Researcher: A tyrosine on a helix of bacterial acylphosphatase, our target, sits among the side chains of a 66-residue minibinder, with leucines and arginines elsewhere in the site.

The target sequence is: MIRYHIIVQGRVQGVGFRYFVQYTASLLNITGTATNLDNGDVEIFAQGDNEHVDAFLARVKRGNGFSRVIECKVEELPSLEKEKSFRIV

The starting binder is: QTMLNKVVAAMNEADFDEFMSLIMQYKGGKISEEEFKREIYKLLKRMGYSDAEIQEAIRQLINMLQ

Here is the predicted structure of the unmutated complex.
Amino acid sequence: MIRYHIIVQGRVQGVGFRYFVQYTASLLNITGTATNLDNGDVEIFAQGDNEHVDAFLARVKRGNGFSRVIECKVEELPSLEKEKSFRIV
Amino acid sequence: QTMLNKVVAAMNEADFDEFMSLIMQYKGGKISEEEFKREIYKLLKRMGYSDAEIQEAIRQLINMLQ
């Protein structure tokens, strides 16, 4: 079990990116959130099995073909005890 | 860990891109659920899964996307 705070920079708003993130997270049993920030970035909290969270991050960095991910800033956080889903907030 | 989670974790990048493209087309209304299921079946069959494994993964996928 690992938890990341991820700031995704690039052309990542208005292009279906948060839905791509949500589906990818759900498919990998990742819990957390994705939020559009006022500066154009997307903020992600992602928690799950270490291998699945690593796969999730790699796929987020590639984007969804309509997005252009320039940089991901990643920080490890303490895990939460009871988080059930991945939501767009 | 579900059958769907295991299948997705095992995909190479090309298979994952095709898989996600189908999901986005389905949720975007570009293809029907029947077309979506057929294309997912073809992809998972190509990856070497049995009919029983594929049917379970598709059921889980449809439930997740509701």
């Amino acid at each position: 079990m690992i938890r990341y705070h991820i700031i995704v920079q690039g052309r990542v708003q208005g292009v279906g990116f948060r839905y791509f993130v949500q589906y990818t997270a759900s498919l990998l049993n990742i819990t957390g959130t994705a939020t559009n920030l006022d500066n154009g970035d997307v903020e992600i909290f992602a928690q799950g099995d270490n291998e699945h969270v690593d796969a999730f991050l790699a796929r987020v960095k590639r984007g969804n073909g309509f997005s252009r991910v320039i940089e991901c800033k990643v920080e490890e956080l303490p895990s939460l005890e009871k988080e059930k889903s991945f939501r767009i907030v | 860990q579900t059958m769907l989670n295991k299948v997705v974790a095992a995909m190479n990048e090309a298979d994952f891109d095709e898989f996600m493209s189908l999901i986005m087309q389905y949720k975007g209304g570009k293809i029907s659920e029947e077309e979506f299921k057929r294309e997912i079946y073809k992809l998972l069959k190509r990856m070497g899964y049995s009919d029983a494994e594929i049917q379970e993964a598709i059921r889980q996928l449809i439930n997740m996307l509701q």

What does F16→V do in the binder's second helix?

Modeller: It is predicted to weaken binding greatly. Every structure and outcome here comes from computation rather than measurement. Binder F16 rests against target F20, T24 and R59, whereas the valine variant has no reliably placed complex. Valine is probably too small to replace the ring.

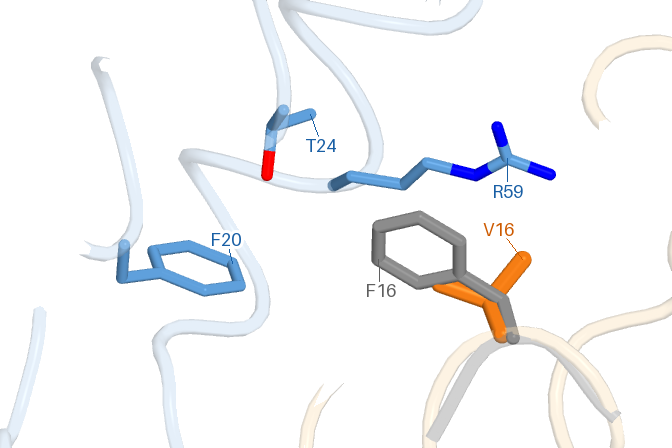
F16→V, overlaid on the starting pose near target F20, T24 and R59, with the old side chain gray, the new one orange and target residues blue. Here and below, any dashes link polar atoms that lie close in one sampled model; only those that persist from model to model count as bonds in the text.

Researcher: What about M11→H, in the loop before that helix?

Modeller: That is expected to hurt. The backbone of binder M11 hydrogen-bonds to target R59, while histidine only grazes that arginine. The side chain may influence how the loop presents its backbone.

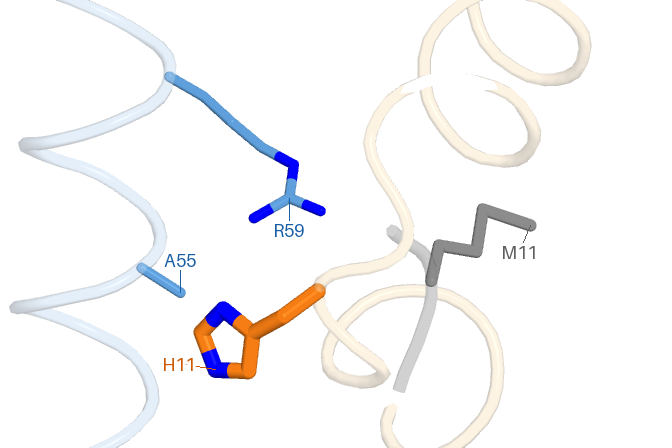
M11→H beside target A55 and R59.

Researcher: And D17→A, in the second helix?

Modeller: It is predicted to be harmless. Binder D17 forms a salt bridge with target R62, and alanine makes no lasting contact, so the bridge seems dispensable here. The starting design remains the baseline.

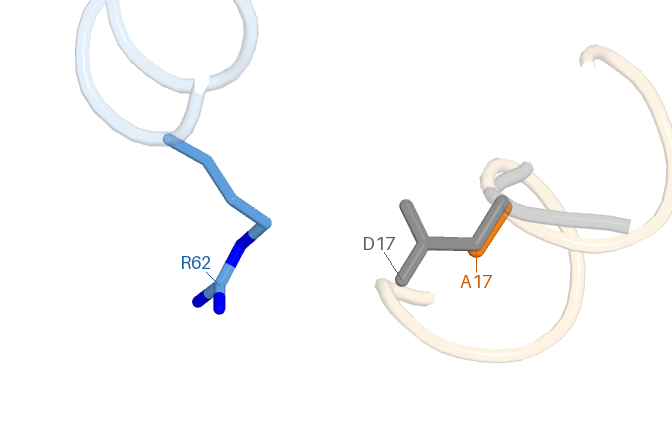
D17→A beside target R62.

Researcher: Suppose A9→S in the first helix comes with M64→N in the fourth.

Modeller: The pair is computed to be strongly unfavorable. Serine, like alanine, only brushes the target. Binder M64 lies against target S26 and L27; asparagine hydrogen-bonds to S26 but leaves L27, while binder N5 gains contact with target H52. The new polar bonds may not repay the lost nonpolar contact, though neither change can be blamed alone.

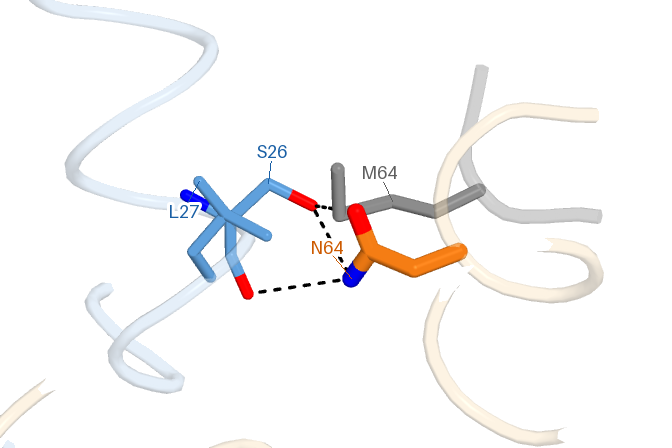
M64→N beside target S26 and L27.

Researcher: How does M24→F fare in the second helix?

Modeller: It is predicted to strengthen binding, and this variant becomes the baseline. Methionine reaches only target Y23, whereas phenylalanine meets Y19, F20 and Y23. A broad, flat ring plausibly suits this aromatic cluster, even though binder M20 loses touch with Y23.

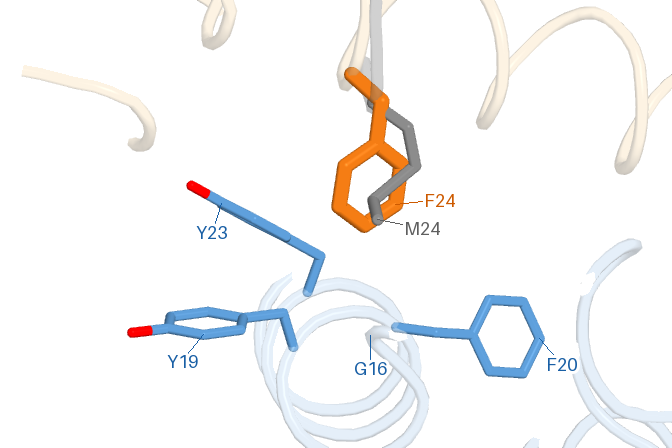
M24→F beside target G16, Y19, F20 and Y23.

Researcher: What about E13→D with F19→M, in the same helix?

Modeller: Together they are expected to help, and both enter the baseline. Binder E13 forms a salt bridge with target R62; the shorter aspartate pairs with both R59 and R62. Methionine keeps phenylalanine's contact with target L27. Binder M20 picks up target Y23 and T24, while binder V8 loses its backbone hydrogen bond to R59. Either change, or both, could supply the gain.

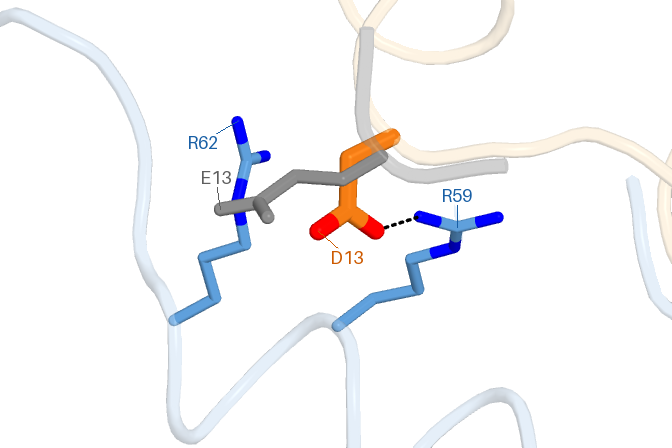
E13→D beside target R59 and R62.

Researcher: And D17→V on that baseline?

Modeller: That is computed to be unfavorable. The salt bridge to target R62 gives way to a glancing contact. Alanine loses the same bridge without penalty, so the cost may lie in valine's branched shape, which suits helices poorly. The baseline also differs between those comparisons.

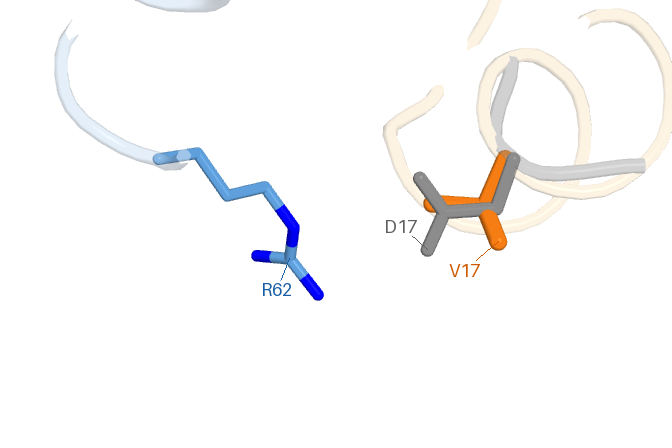
D17→V beside target R62.

Researcher: What does I23→W do, farther along the second helix?

Modeller: It is predicted to be very harmful. Tryptophan touches target Y23 and L27 just as isoleucine does, but binder M20 loses target T24, and binder L65 loses target Y23. The bulky ring probably crowds its neighbors out of place.

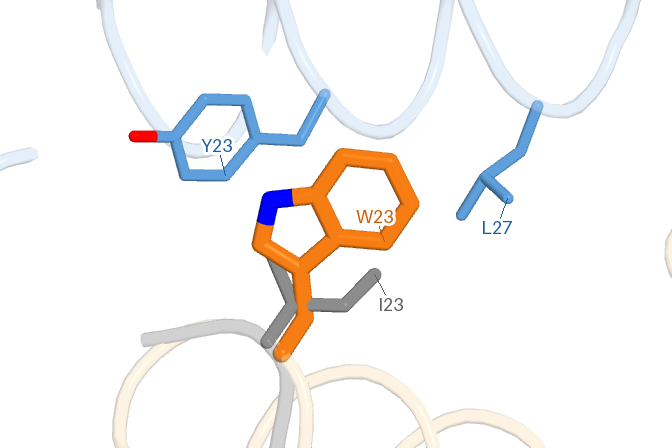
I23→W beside target Y23 and L27.

Researcher: How about N5→K in the first helix?

Modeller: That is predicted to weaken binding. Asparagine hydrogen-bonds to the backbone of target L27; lysine instead leans on target N29. Binder F16 also trades target F20 for L27. A short amide seems better placed to reach that backbone than a long, flexible amine.

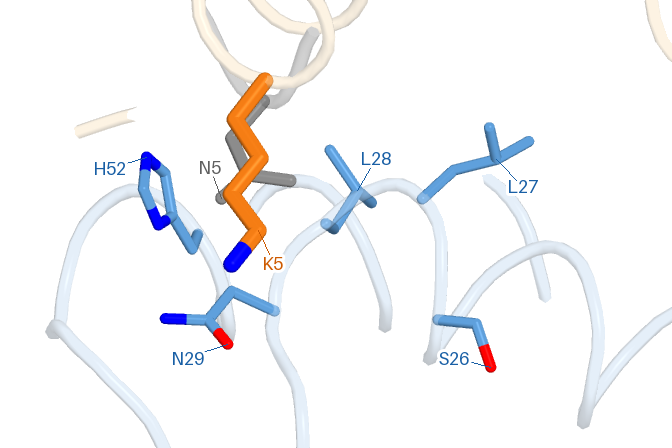
N5→K beside target S26, L27, L28, N29 and H52.

Researcher: And L65→K in the fourth helix?

Modeller: It is expected to hurt. Leucine lies against target Y23, while lysine finds no stable partner. Binder K27 and M64 gain contact with Y23, but binder M19, M20 and F24 lose target L27, T24 and F20, respectively. A charge at this edge may unsettle the wider nonpolar surface.

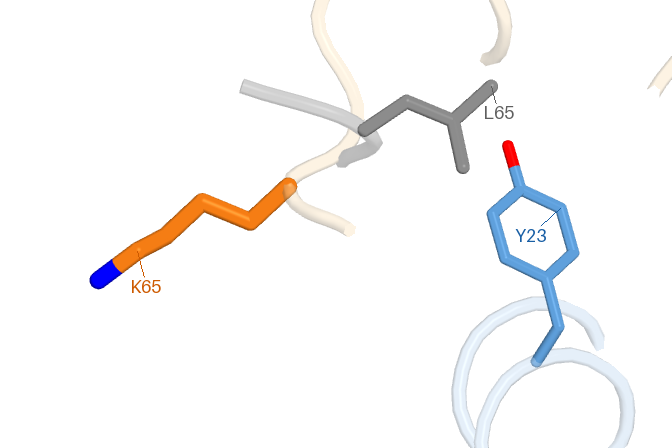
L65→K beside target Y23.

Researcher: What happens with M20→T, in the middle of the second helix?

Modeller: The change is computed to be highly unfavorable. Methionine spans target F20, Y23 and T24, whereas threonine hardly reaches Y23. Binder I23 also loses target L27, and binder F24 loses target Y19 and F20. The short, polar side chain probably leaves a hollow at the center of the interface.

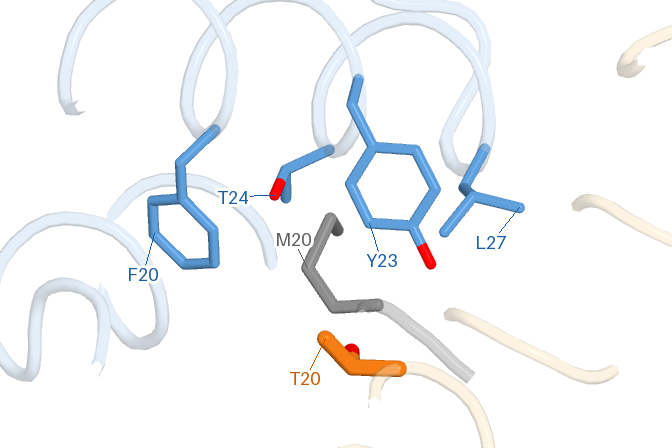
M20→T beside target F20, Y23, T24 and L27.

Researcher: What about D13→N, near the start of that helix?

Modeller: Predicted binding is about the same, and the baseline keeps aspartate. The salt bridges to target R59 and R62 disappear, but asparagine hydrogen-bonds to R59 and still rests on R62. A neutral polar group of similar size apparently suffices.

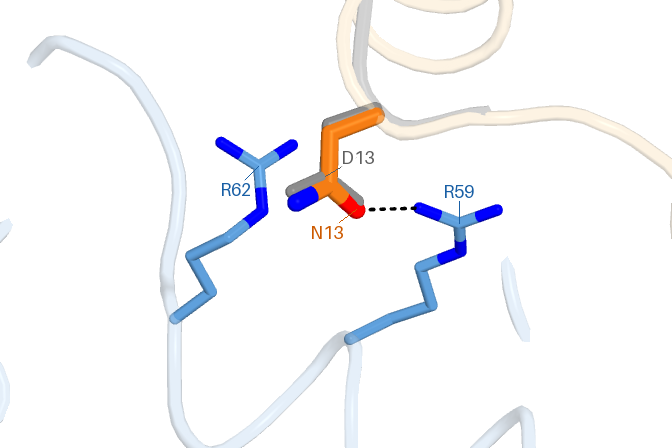
D13→N beside target R59 and R62.

Researcher: And A9→L in the first helix?

Modeller: It is predicted to be helpful and joins the baseline. Alanine only skims target L28 and H52, while leucine settles against L28, E51 and H52. Binder N5 also gains H52, and binder K27 gains target Y23. Leucine likely fills space that a methyl group leaves open.

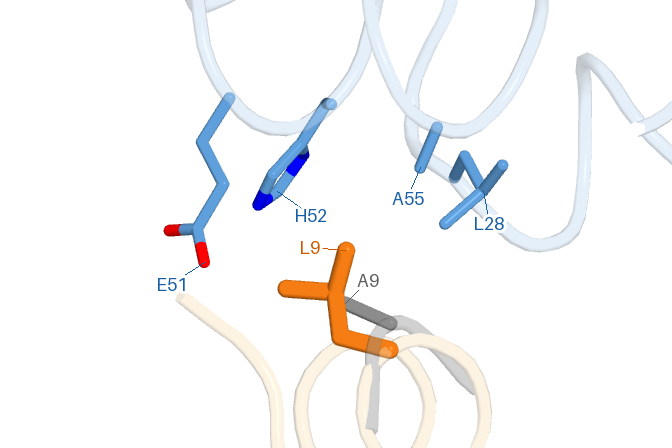
A9→L beside target L28, E51, H52 and A55.

Researcher: How does F16→D fare in the second helix?

Modeller: It is expected to hurt badly. Aspartate forms salt bridges with target R59 and R62 but gives up the ring's contacts with target F20 and T24. R59 regains a hydrogen bond to binder V8's backbone, yet loses its bonds to binder M11 and D13. Taken with valine, this suggests that the position needs nonpolar bulk, which charge pairing cannot replace.

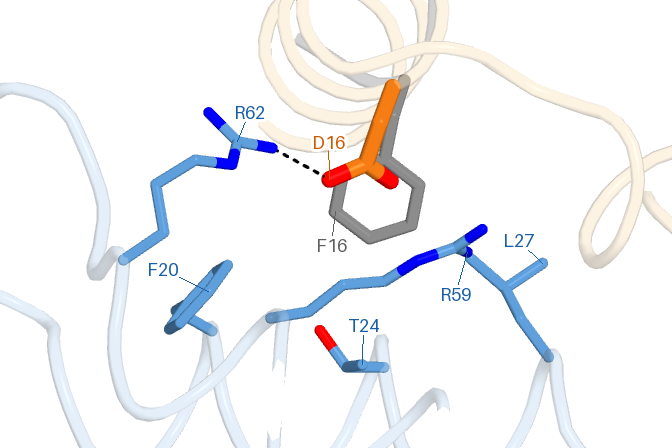
F16→D beside target F20, T24, L27, R59 and R62.

Researcher: What does V8→I do in the first helix?

Modeller: It is computed to be neutral, so valine stays. Both side chains touch target L27 and L28. The extra carbon finds no new partner, and binder M19 loses its contact with L27 at no evident cost.

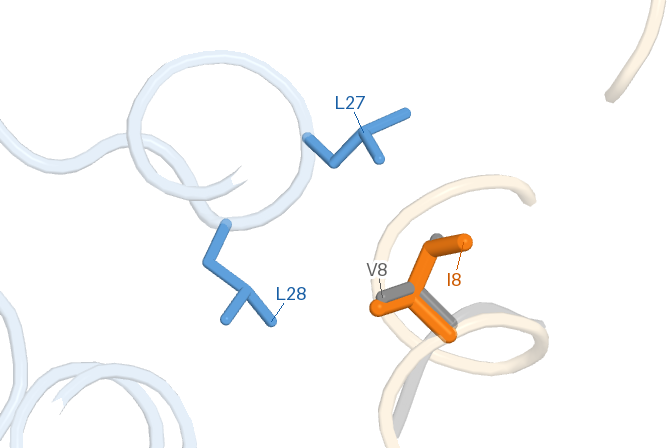
V8→I beside target L27 and L28.

Researcher: Suppose D13→E and I23→H come together in the second helix.

Modeller: They are predicted to weaken binding. Glutamate keeps the salt bridge to target R62 but not R59, and histidine keeps target Y23 but not L27. Binder M19 and M20 lose target L27 and T24, respectively, although binder N5 gains a hydrogen bond to target N29. Looser packing and the missing bridge are both plausible causes, and this variant cannot separate them.

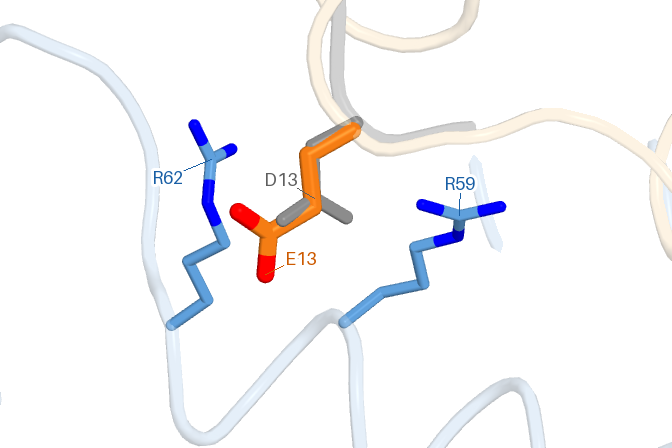
D13→E beside target R59 and R62.

Researcher: What about L4→R in the first helix with N12→D in the loop?

Modeller: The pair is predicted to be harmless, but is not carried forward. Arginine preserves leucine's contact with target L27, probably through its hydrocarbon stem, and adds a hydrogen bond to the backbone of target S26. Binder position 12 only grazes target R59 either way.

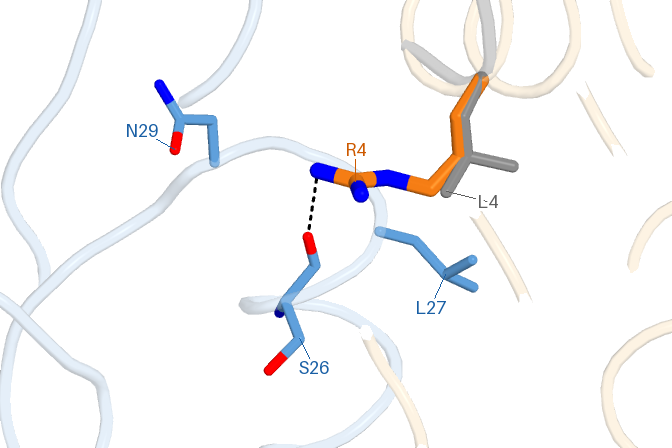
L4→R beside target S26, L27 and N29.

Researcher: And N12→M alone?

Modeller: It is expected to make little difference, and the baseline stands. Methionine, like asparagine, scarcely meets target R59, so this loop side chain seems peripheral.

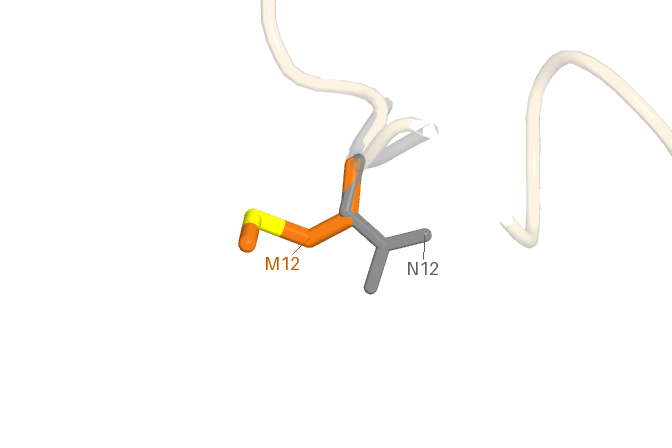
N12→M, with no target residue close enough to be drawn.

Researcher: Which design comes out best overall?

Modeller: The one carrying A9→L, E13→D, F19→M and M24→F. It is predicted to bind far better than the start, with a confidently modelled interface.

Its sequence is: QTMLNKVVLAMNDADFDEMMSLIFQYKGGKISEEEFKREIYKLLKRMGYSDAEIQEAIRQLINMLQ

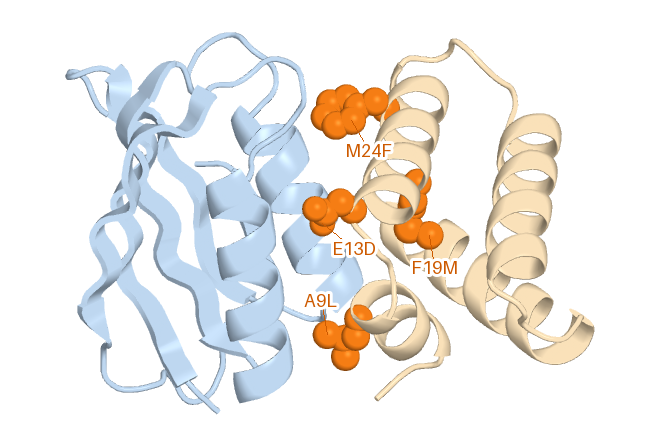
The whole final complex, with the target pale blue, the binder pale orange and the side chains that differ from the start as orange spheres.

Researcher: So what does this target want from a binder?

Modeller: The predictions favor a closely fitted nonpolar face against the target helix bearing Y23. The binder's second helix carries most of it, with aromatic rings at 16 and 24, a long, flexible methionine at 20 and a compact isoleucine at 23. Leucines at binder positions 9 and 65 extend that face to target L28 and H52 on one side and Y23 on the other. Methionine at 64 looks worth keeping, although the evidence for it, as for methionine at 19, comes only from paired changes.

Around that core, they favor binder N5 bonding to the backbone of target L27, binder M11 offering its backbone to target R59, and a short polar residue, aspartate or asparagine, at 13 beside the target's arginines. Binder positions 4, 8 and 12 tolerate the changes discussed, and 17 accepts alanine in the starting design. The predictions argue against small or polar residues at 16 and 20, tryptophan at 23, lysine at 5 or 65, histidine at 11 and valine at 17. In these variants, new hydrogen bonds or salt bridges do not make up for lost packing in the core.